# A nanobody against bacterial thioredoxin

The target is a bacterial thioredoxin: MADKLTHLTDDNFEQTISQGVTLVDFYATWCGPCRMIAPIVEQLATMVQGKARVAKLDIDQAQQTTASLQITSVPTLIVFKDGKEVKRVVGVKDLDYLLNLVQSFG

The starting nanobody, numbered sequentially along its chain: QVQLVESGGGVVQPGRSLRLSCAASGSGFSIYEMGWYRQAPGKQRELVASIVSRTGRTNYADSVKGRFTISRDNSKNTMYLQMNSLKPEDTAVYYCYADVKLLDDDSPYSYAFYWGQGTQVTVSS

Here is the predicted structure of the unmutated complex.
Amino acid sequence: MADKLTHLTDDNFEQTISQGVTLVDFYATWCGPCRMIAPIVEQLATMVQGKARVAKLDIDQAQQTTASLQITSVPTLIVFKDGKEVKRVVGVKDLDYLLNLVQSFG
Amino acid sequence: QVQLVESGGGVVQPGRSLRLSCAASGSGFSIYEMGWYRQAPGKQRELVASIVSRTGRTNYADSVKGRFTISRDNSKNTMYLQMNSLKPEDTAVYYCYADVKLLDDDSPYSYAFYWGQGTQVTVSS
Repeated sequence: MADKLTHLTDDNFEQTISQGVTLVDFYATWCGPCRMIAPIVEQLATMVQGKARVAKLDIDQAQQTTASLQITSVPTLIVFKDGKEVKRVVGVKDLDYLLNLVQSFG
Repeated sequence: QVQLVESGGGVVQPGRSLRLSCAASGSGFSIYEMGWYRQAPGKQRELVASIVSRTGRTNYADSVKGRFTISRDNSKNTMYLQMNSLKPEDTAVYYCYADVKLLDDDSPYSYAFYWGQGTQVTVSS
């Protein structure tokens, strides 16, 4: 389960989100709420496998992407469709919320 | 949505003082804790000071104890950092942060950290 998420960096971000639906969990290792949502995001990835991609990005390690997207909060969840941001939400969310969010763009 | 705006940074000589301000704005949130981080070039972020909204309890990094004082004006939703006896090693970008509960969200885990864009403090002779 822990190894099913794609880890995004400044080098692979744009290629990873370029096609299809991708939900990205922007997090920081020092962030308590980020640890609360992490298992939920992993479960989401399993549930949408084959229909959407679920990835995570450490804001301290992918600083160019974080700045370009103007991330000023964690956890921040962004859904991309074919390389374009289509939805941004902030804070811990439950599985049903995230599933509905991803499926609305699938 | 929460926005944090820092102000009060600048260039000062060692031994002088600065007062940083952080204004929180927006709607749909309740702030549990506010504070300041700083980051100097090539270094990791360092927690400088924090204040718990409900109790007023404060915490300080050892490097600033006795020189810096954090306070909050609950009527203006504004936090301050009084920085006295500034040293060259205090040079950094200072970021305001807030630990919030998002009130407009029906999710059972509606917590987030927010931070501002930072304000530069430079202490040089």

All structures and binding outcomes here are a model's in silico predictions, not measurements.

## CDR3 and the target's W30, P33 and V92

What happens when the nanobody's CDR3 takes the swaps Y109G and Y111W? The mutant underperforms in silico, so the starting design remains the parent sequence. Both tyrosines lie against the target's M36, and neither replacement does. W111 keeps the target's P33 and a backbone hydrogen bond to its V92, while G109 only grazes V92. Uncovering the greasy methionine may outweigh a new salt bridge from framework R45 to the target's D60.

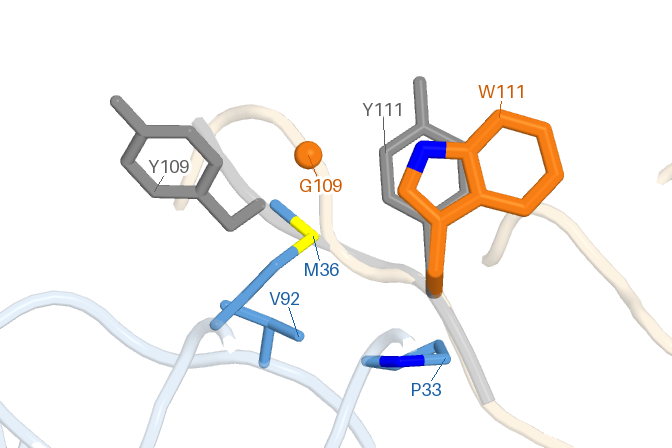
Y111W and Y109G beside the target's P33, M36 and V92, with old side chains gray, new ones orange and target residues blue. Dashes in these pictures mark polar contacts in a single prediction; some don't hold up in repeat predictions, and the text doesn't count them.

How do S107R, Y109W and Y114A fare, all in CDR3? By the model, this mutant is far less likely to bind. It has no reliable placement, so only the old contacts offer clues. S107 hydrogen-bonds to the target's V92 backbone and rests against its K93, which could repel an arginine. Alanine also removes the ring that meets the target's S73 and V90.

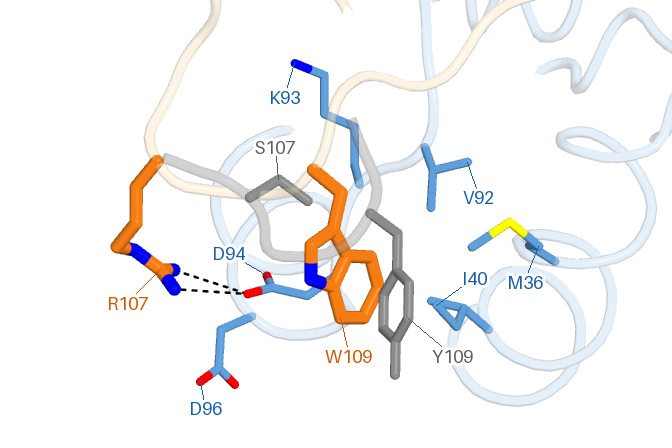
Y109W and S107R near the target's M36, V92, K93 and D94.

What about A112V, F113G and Y114R, a little further along? The modelled interface deteriorates sharply, leaving no trustworthy arrangement. In the parent sequence, A112 lightly touches the target's P33, V74, P75, V90 and G91, a surround that may leave little room for branching. Glycine could also loosen the backbone where F113 hydrogen-bonds to the target's V74.

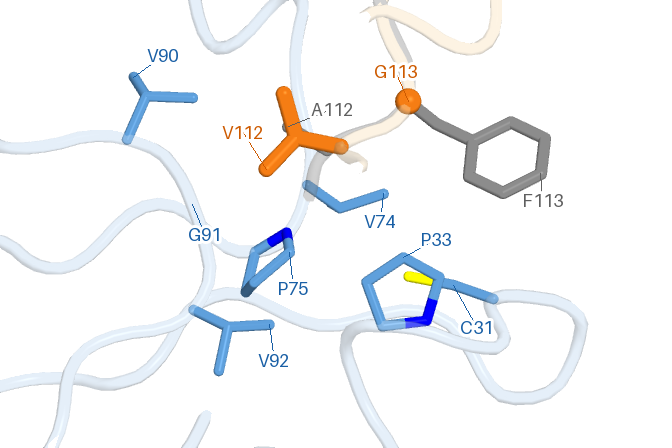
F113G and A112V, laid onto the earlier design's pose, with the target's P33, V74, P75 and V90.

How does the loop respond to D105Y, S107L and F113E? Together they are expected to hurt badly, and again the model cannot dock the mutant with confidence. Tyrosine cannot make D105's salt bridge with the target's K93, and leucine lacks S107's hydroxyl. Glutamate brings a charge where F113 meets the target's nonpolar W30 and V74. Any of these could contribute.

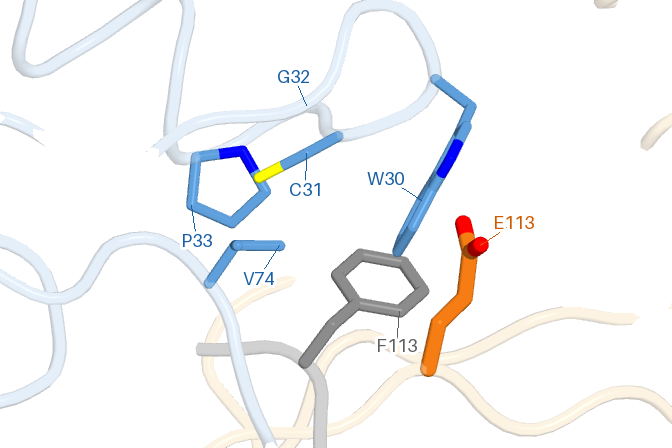
F113E with the target's W30, C31, P33 and V74.

What follows from S107D, Y111L and F113A? This mutant outperforms in silico and becomes the parent sequence. L111 nestles against the target's P33, M36 and V92, while A113 trades side-chain contact with W30 and V74 for C31. Both keep their backbone hydrogen bonds. D107 only brushes the target.

The framework shifts too: Y37 meets the target's W30, and R45 forms a salt bridge with its D60. Smaller side chains may let the nanobody settle differently, though no swap is isolated. The gain comes despite L102 and Y114 leaving the target's V90 and W115 losing a backbone bond to its T72.

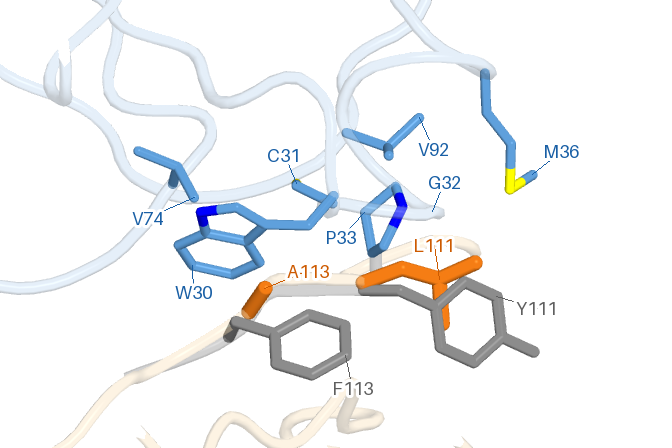
Y111L and F113A among the target's W30, C31, P33, M36, V74 and V92.

Where do V52L in CDR2 and D107N and L111Y in CDR3 lead? The model rates binding as less likely. Position 52 makes no lasting contact either way, and neutral N107 only skims the surface around the target's K93. Y111 keeps the backbone bond but no longer packs against the target's V92, suggesting that leucine fits better. The nanobody's Y97 also leaves the target's W30, although R45 moves onto it and L102 regains the target's V90.

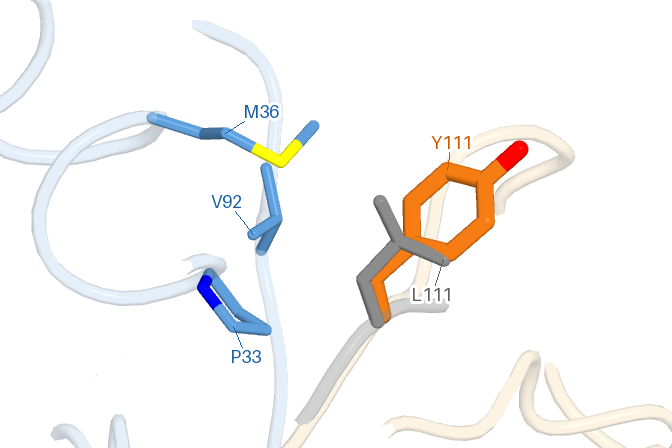
L111Y beside the target's P33, M36 and V92.

What is the effect of V52R, D99T and Y109G? The modelled interface improves, and all three swaps are carried forward. R52 stays off the target. In CDR3, T99 keeps contact with the target's P33 but gives up aspartate's hydrogen bond to the G32 backbone. G109 sheds a ring that by now hardly touches anything, and neighbouring S110 gains contact with the target's G91 and a hydrogen bond to its K93. Glycine may help the loop turn here, but its earlier showing alongside Y111W suggests that context matters.

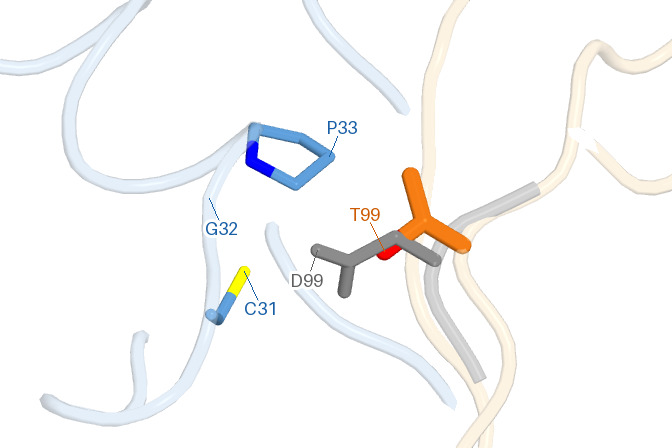
D99T next to the target's C31, G32 and P33.

## The target's V90 to K93 stretch

How do the CDR3 swaps L102K, S110T and Y114F compare with this parent sequence? They are expected to hurt. Charged K102 abandons the target's V90, a natural partner for leucine. T110 loses serine's contact with the target's G91 and its hydrogen bonds to V92 and K93, perhaps because the extra methyl fits poorly. D107 also stops packing against that lysine. F114 still meets the target's S73, so the visible losses lie at the other swaps.

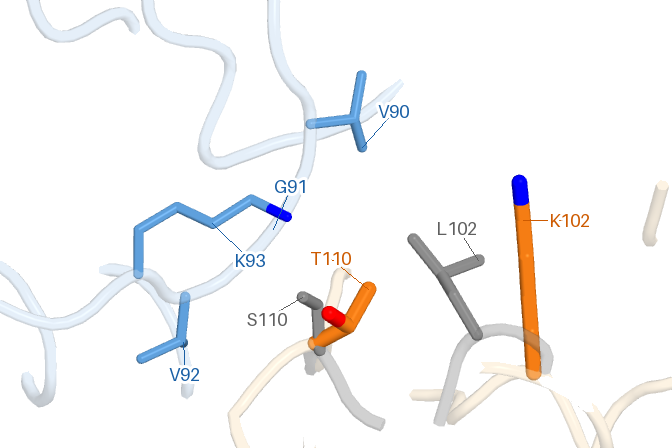
S110T and L102K along the target's V90, G91, V92 and K93.

What does the model make of L102I, D107L and A112P? It finds the mutant much less likely to bind. I102 misses the target's V90, and L107 still touches the target's K93 and Y97 but cannot form a salt bridge. P112 reaches V90, yet its neighbour L111 loses both the target's M36 and the backbone bond to V92. Proline's rigid ring plausibly distorts this stretch of CDR3.

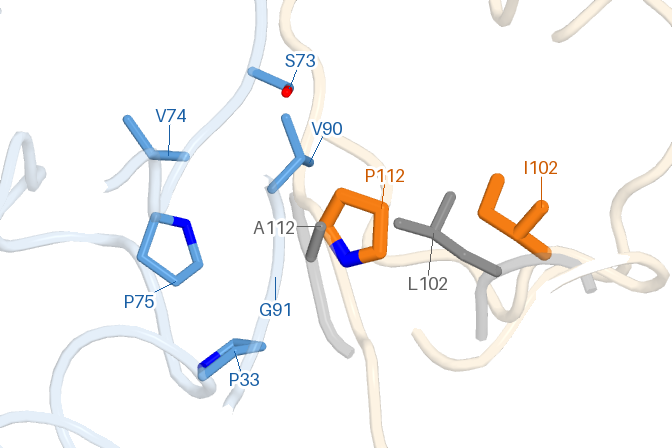
A112P and L102I with the target's S73, V74, P75 and V90.

And if the swaps are D106Q, A112F and Y114S? The result underperforms in silico. Q106 gives up only a faint touch on the target's K87. F112 lies against the target's S73 and V90, and S114 hydrogen-bonds to S73. However, D107 no longer packs against the target's K93, nor S110 against its G91. The large ring may be propping the loop away from that segment.

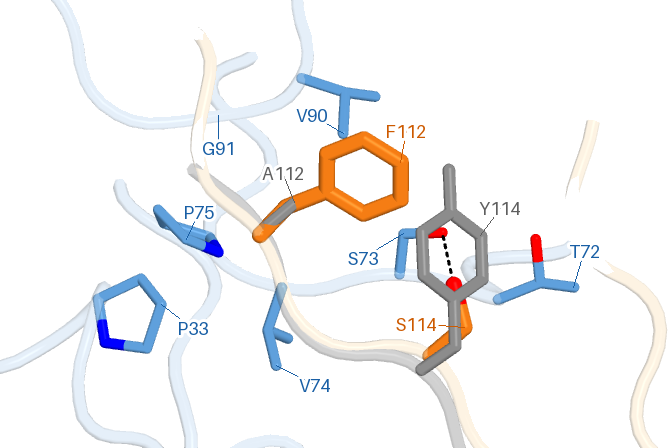
A112F and Y114S near the target's T72, S73, P75 and V90.

What comes of T99S, L102I and A112L? The modelled interface deteriorates. Without threonine's methyl, S99 merely grazes the target's P33. I102 again misses the target's V90, and although L112 reaches it, S110 comes away from the target's G91. As with phenylalanine, extra bulk at 112 seems to buy contact at its neighbours' expense.

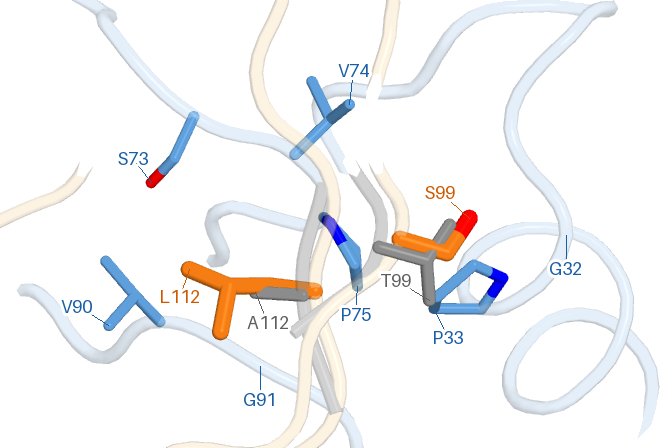
A112L and T99S with the target's G32, P33, V74 and V90.

How does the nanobody do with Y97W, at the base of CDR3, plus S110Q and A112F? Binding becomes far less likely, by the model. W97 retains contact with the target's W30, and F112 again meets its S73 and V90. The longer Q110 bonds to the V90 backbone in place of serine's contacts from G91 to K93, and D107 stops packing against K93. Enlarging both 110 and 112 may crowd the loop, though tryptophan's share is unknown.

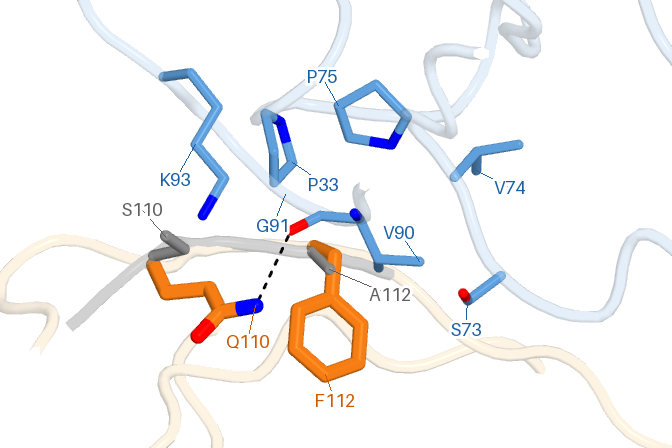
A112F and S110Q beside the target's S73, V90, G91 and K93.

What do Y32I in CDR1 and D105S in CDR3 do? They are expected to help, and this mutant takes over as the parent sequence. Position 32 has no stable contact with the target before or after, and S105 loses aspartate's salt bridge to the target's K93. The contacts do not explain the gain. D107 still pairs with that lysine, which may make a second acid dispensable.

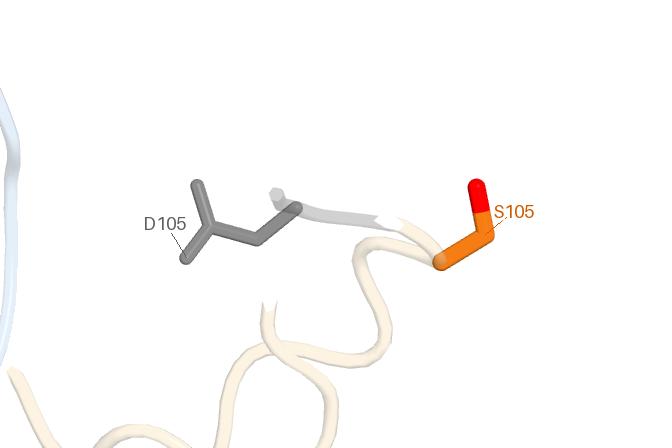
D105S, with the old binder laid onto the new pose and no target residue close enough to be drawn.

## CDR3 around the target's C31 and P33

What is the result of D107G, S110D and A113S? The mutant underperforms the parent sequence in silico. The salt bridge to the target's K93 passes from position 107 to D110, while G107 loses touch. S113 keeps the target's C31 and the backbone bond to V74, and adds W30. The contacts alone hardly explain the decline, but glycine may slacken the loop, or a hydroxyl may be unwelcome in the largely nonpolar space around 113.

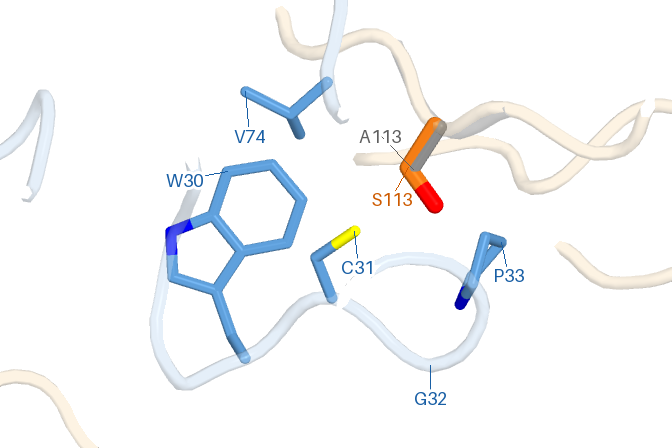
A113S among the target's W30, C31, G32, P33 and V74.

How about S110P, L111Y and A113S? The modelled interface deteriorates severely. P110 leaves the target's G91, Y111 loses its M36, and S113 again adds its W30. Further off, framework L47 parts from W30, and D107 stops packing against the target's K93. Proline may force a different backbone path, and tyrosine again covers less of the hydrophobic patch than leucine.

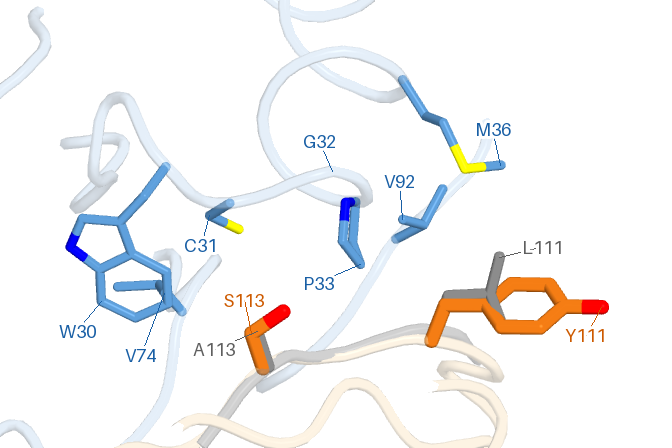
A113S and L111Y with the target's W30, C31, P33, M36 and V92.

What happens with T99V, L102F and Y114H? By the model, this mutant is less likely to bind. Each new side chain keeps its predecessor's partner on the target: V99 has P33, F102 has V90 and H114 has S73. The contacts therefore give no reason for the drop, and touching the same residues need not mean fitting them equally well.

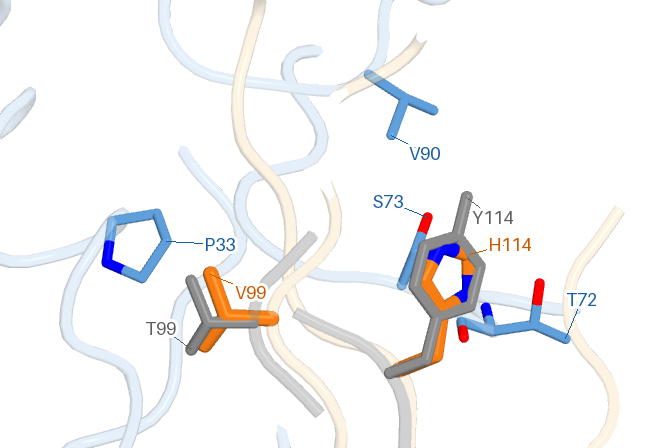
Y114H and T99V near the target's P33, T72, S73 and V90.

Where do T99R, L111I and A113F leave the design? They are expected to hurt a great deal. R99 loses the target's P33, and I111, branched close to the backbone, loses its M36 and the hydrogen bond to V92. F113 spreads over the target's W30, C31 and P33, while the nanobody's L47 and Y97 leave W30, possibly displaced by the ring. New contacts from R45, S110 and Y114 do not compensate.

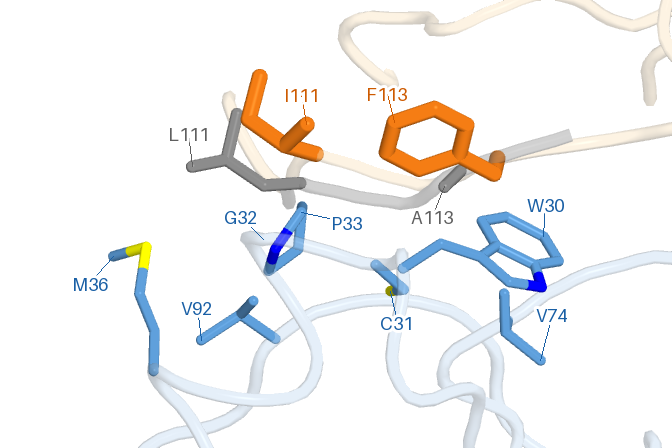
A113F and L111I among the target's W30, C31, P33, M36 and V92.

## What this thioredoxin wants from a binder

The best design carries Y32I, V52R, D99T, D105S, S107D, Y109G, Y111L and F113A. It far outperforms the start in silico, with a confidently predicted interface.

Its sequence is: QVQLVESGGGVVQPGRSLRLSCAASGSGFSIIEMGWYRQAPGKQRELVASIRSRTGRTNYADSVKGRFTISRDNSKNTMYLQMNSLKPEDTAVYYCYATVKLLDSDDPGSLAAYWGQGTQVTVSS

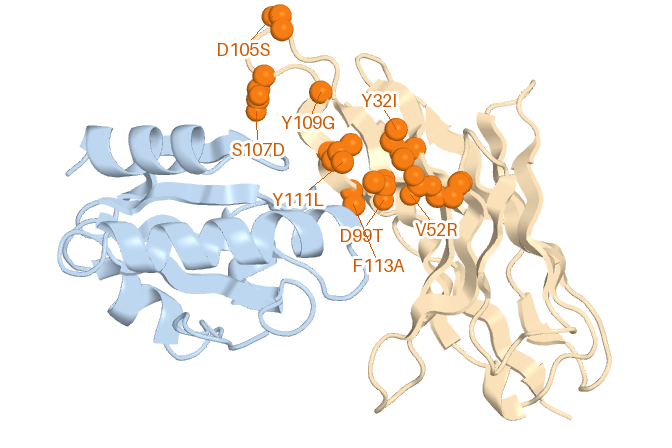
The whole final complex, with the target pale blue, the nanobody pale orange and the side chains that differ from the start as orange spheres.

The predictions favor a CDR3 that lies close to the target, held by backbone hydrogen bonds from L111 to the target's V92 and from A113 to its V74. Because swaps always came in groups, individual preferences are inferences. Position 111 appears to want leucine against the target's P33 and M36, while 110, 112 and 113 do best small: serine, alanine and alanine.

Around this core, the model favors aromatic and aliphatic groups, with the nanobody's Y37, L47, Y97 and W115 gathered on the target's W30. W115 also covers the target's I59 and I71 through V74. The framework positions were never varied, so their role rests on contacts alone. Modest side chains suit the nonpolar spots, T99 on the target's P33 and L102 on its V90, while Y114 rests on its S73. Complementary charges complete the interface: D107 with the target's K93, and R45 with its D60.

The predictions argue against bulk or branching at 112, proline at 110 or 112, aromatics or isoleucine at 111, and long charged side chains at 99 or 102. An added contact is of little use if it lifts the rest of the loop off the target.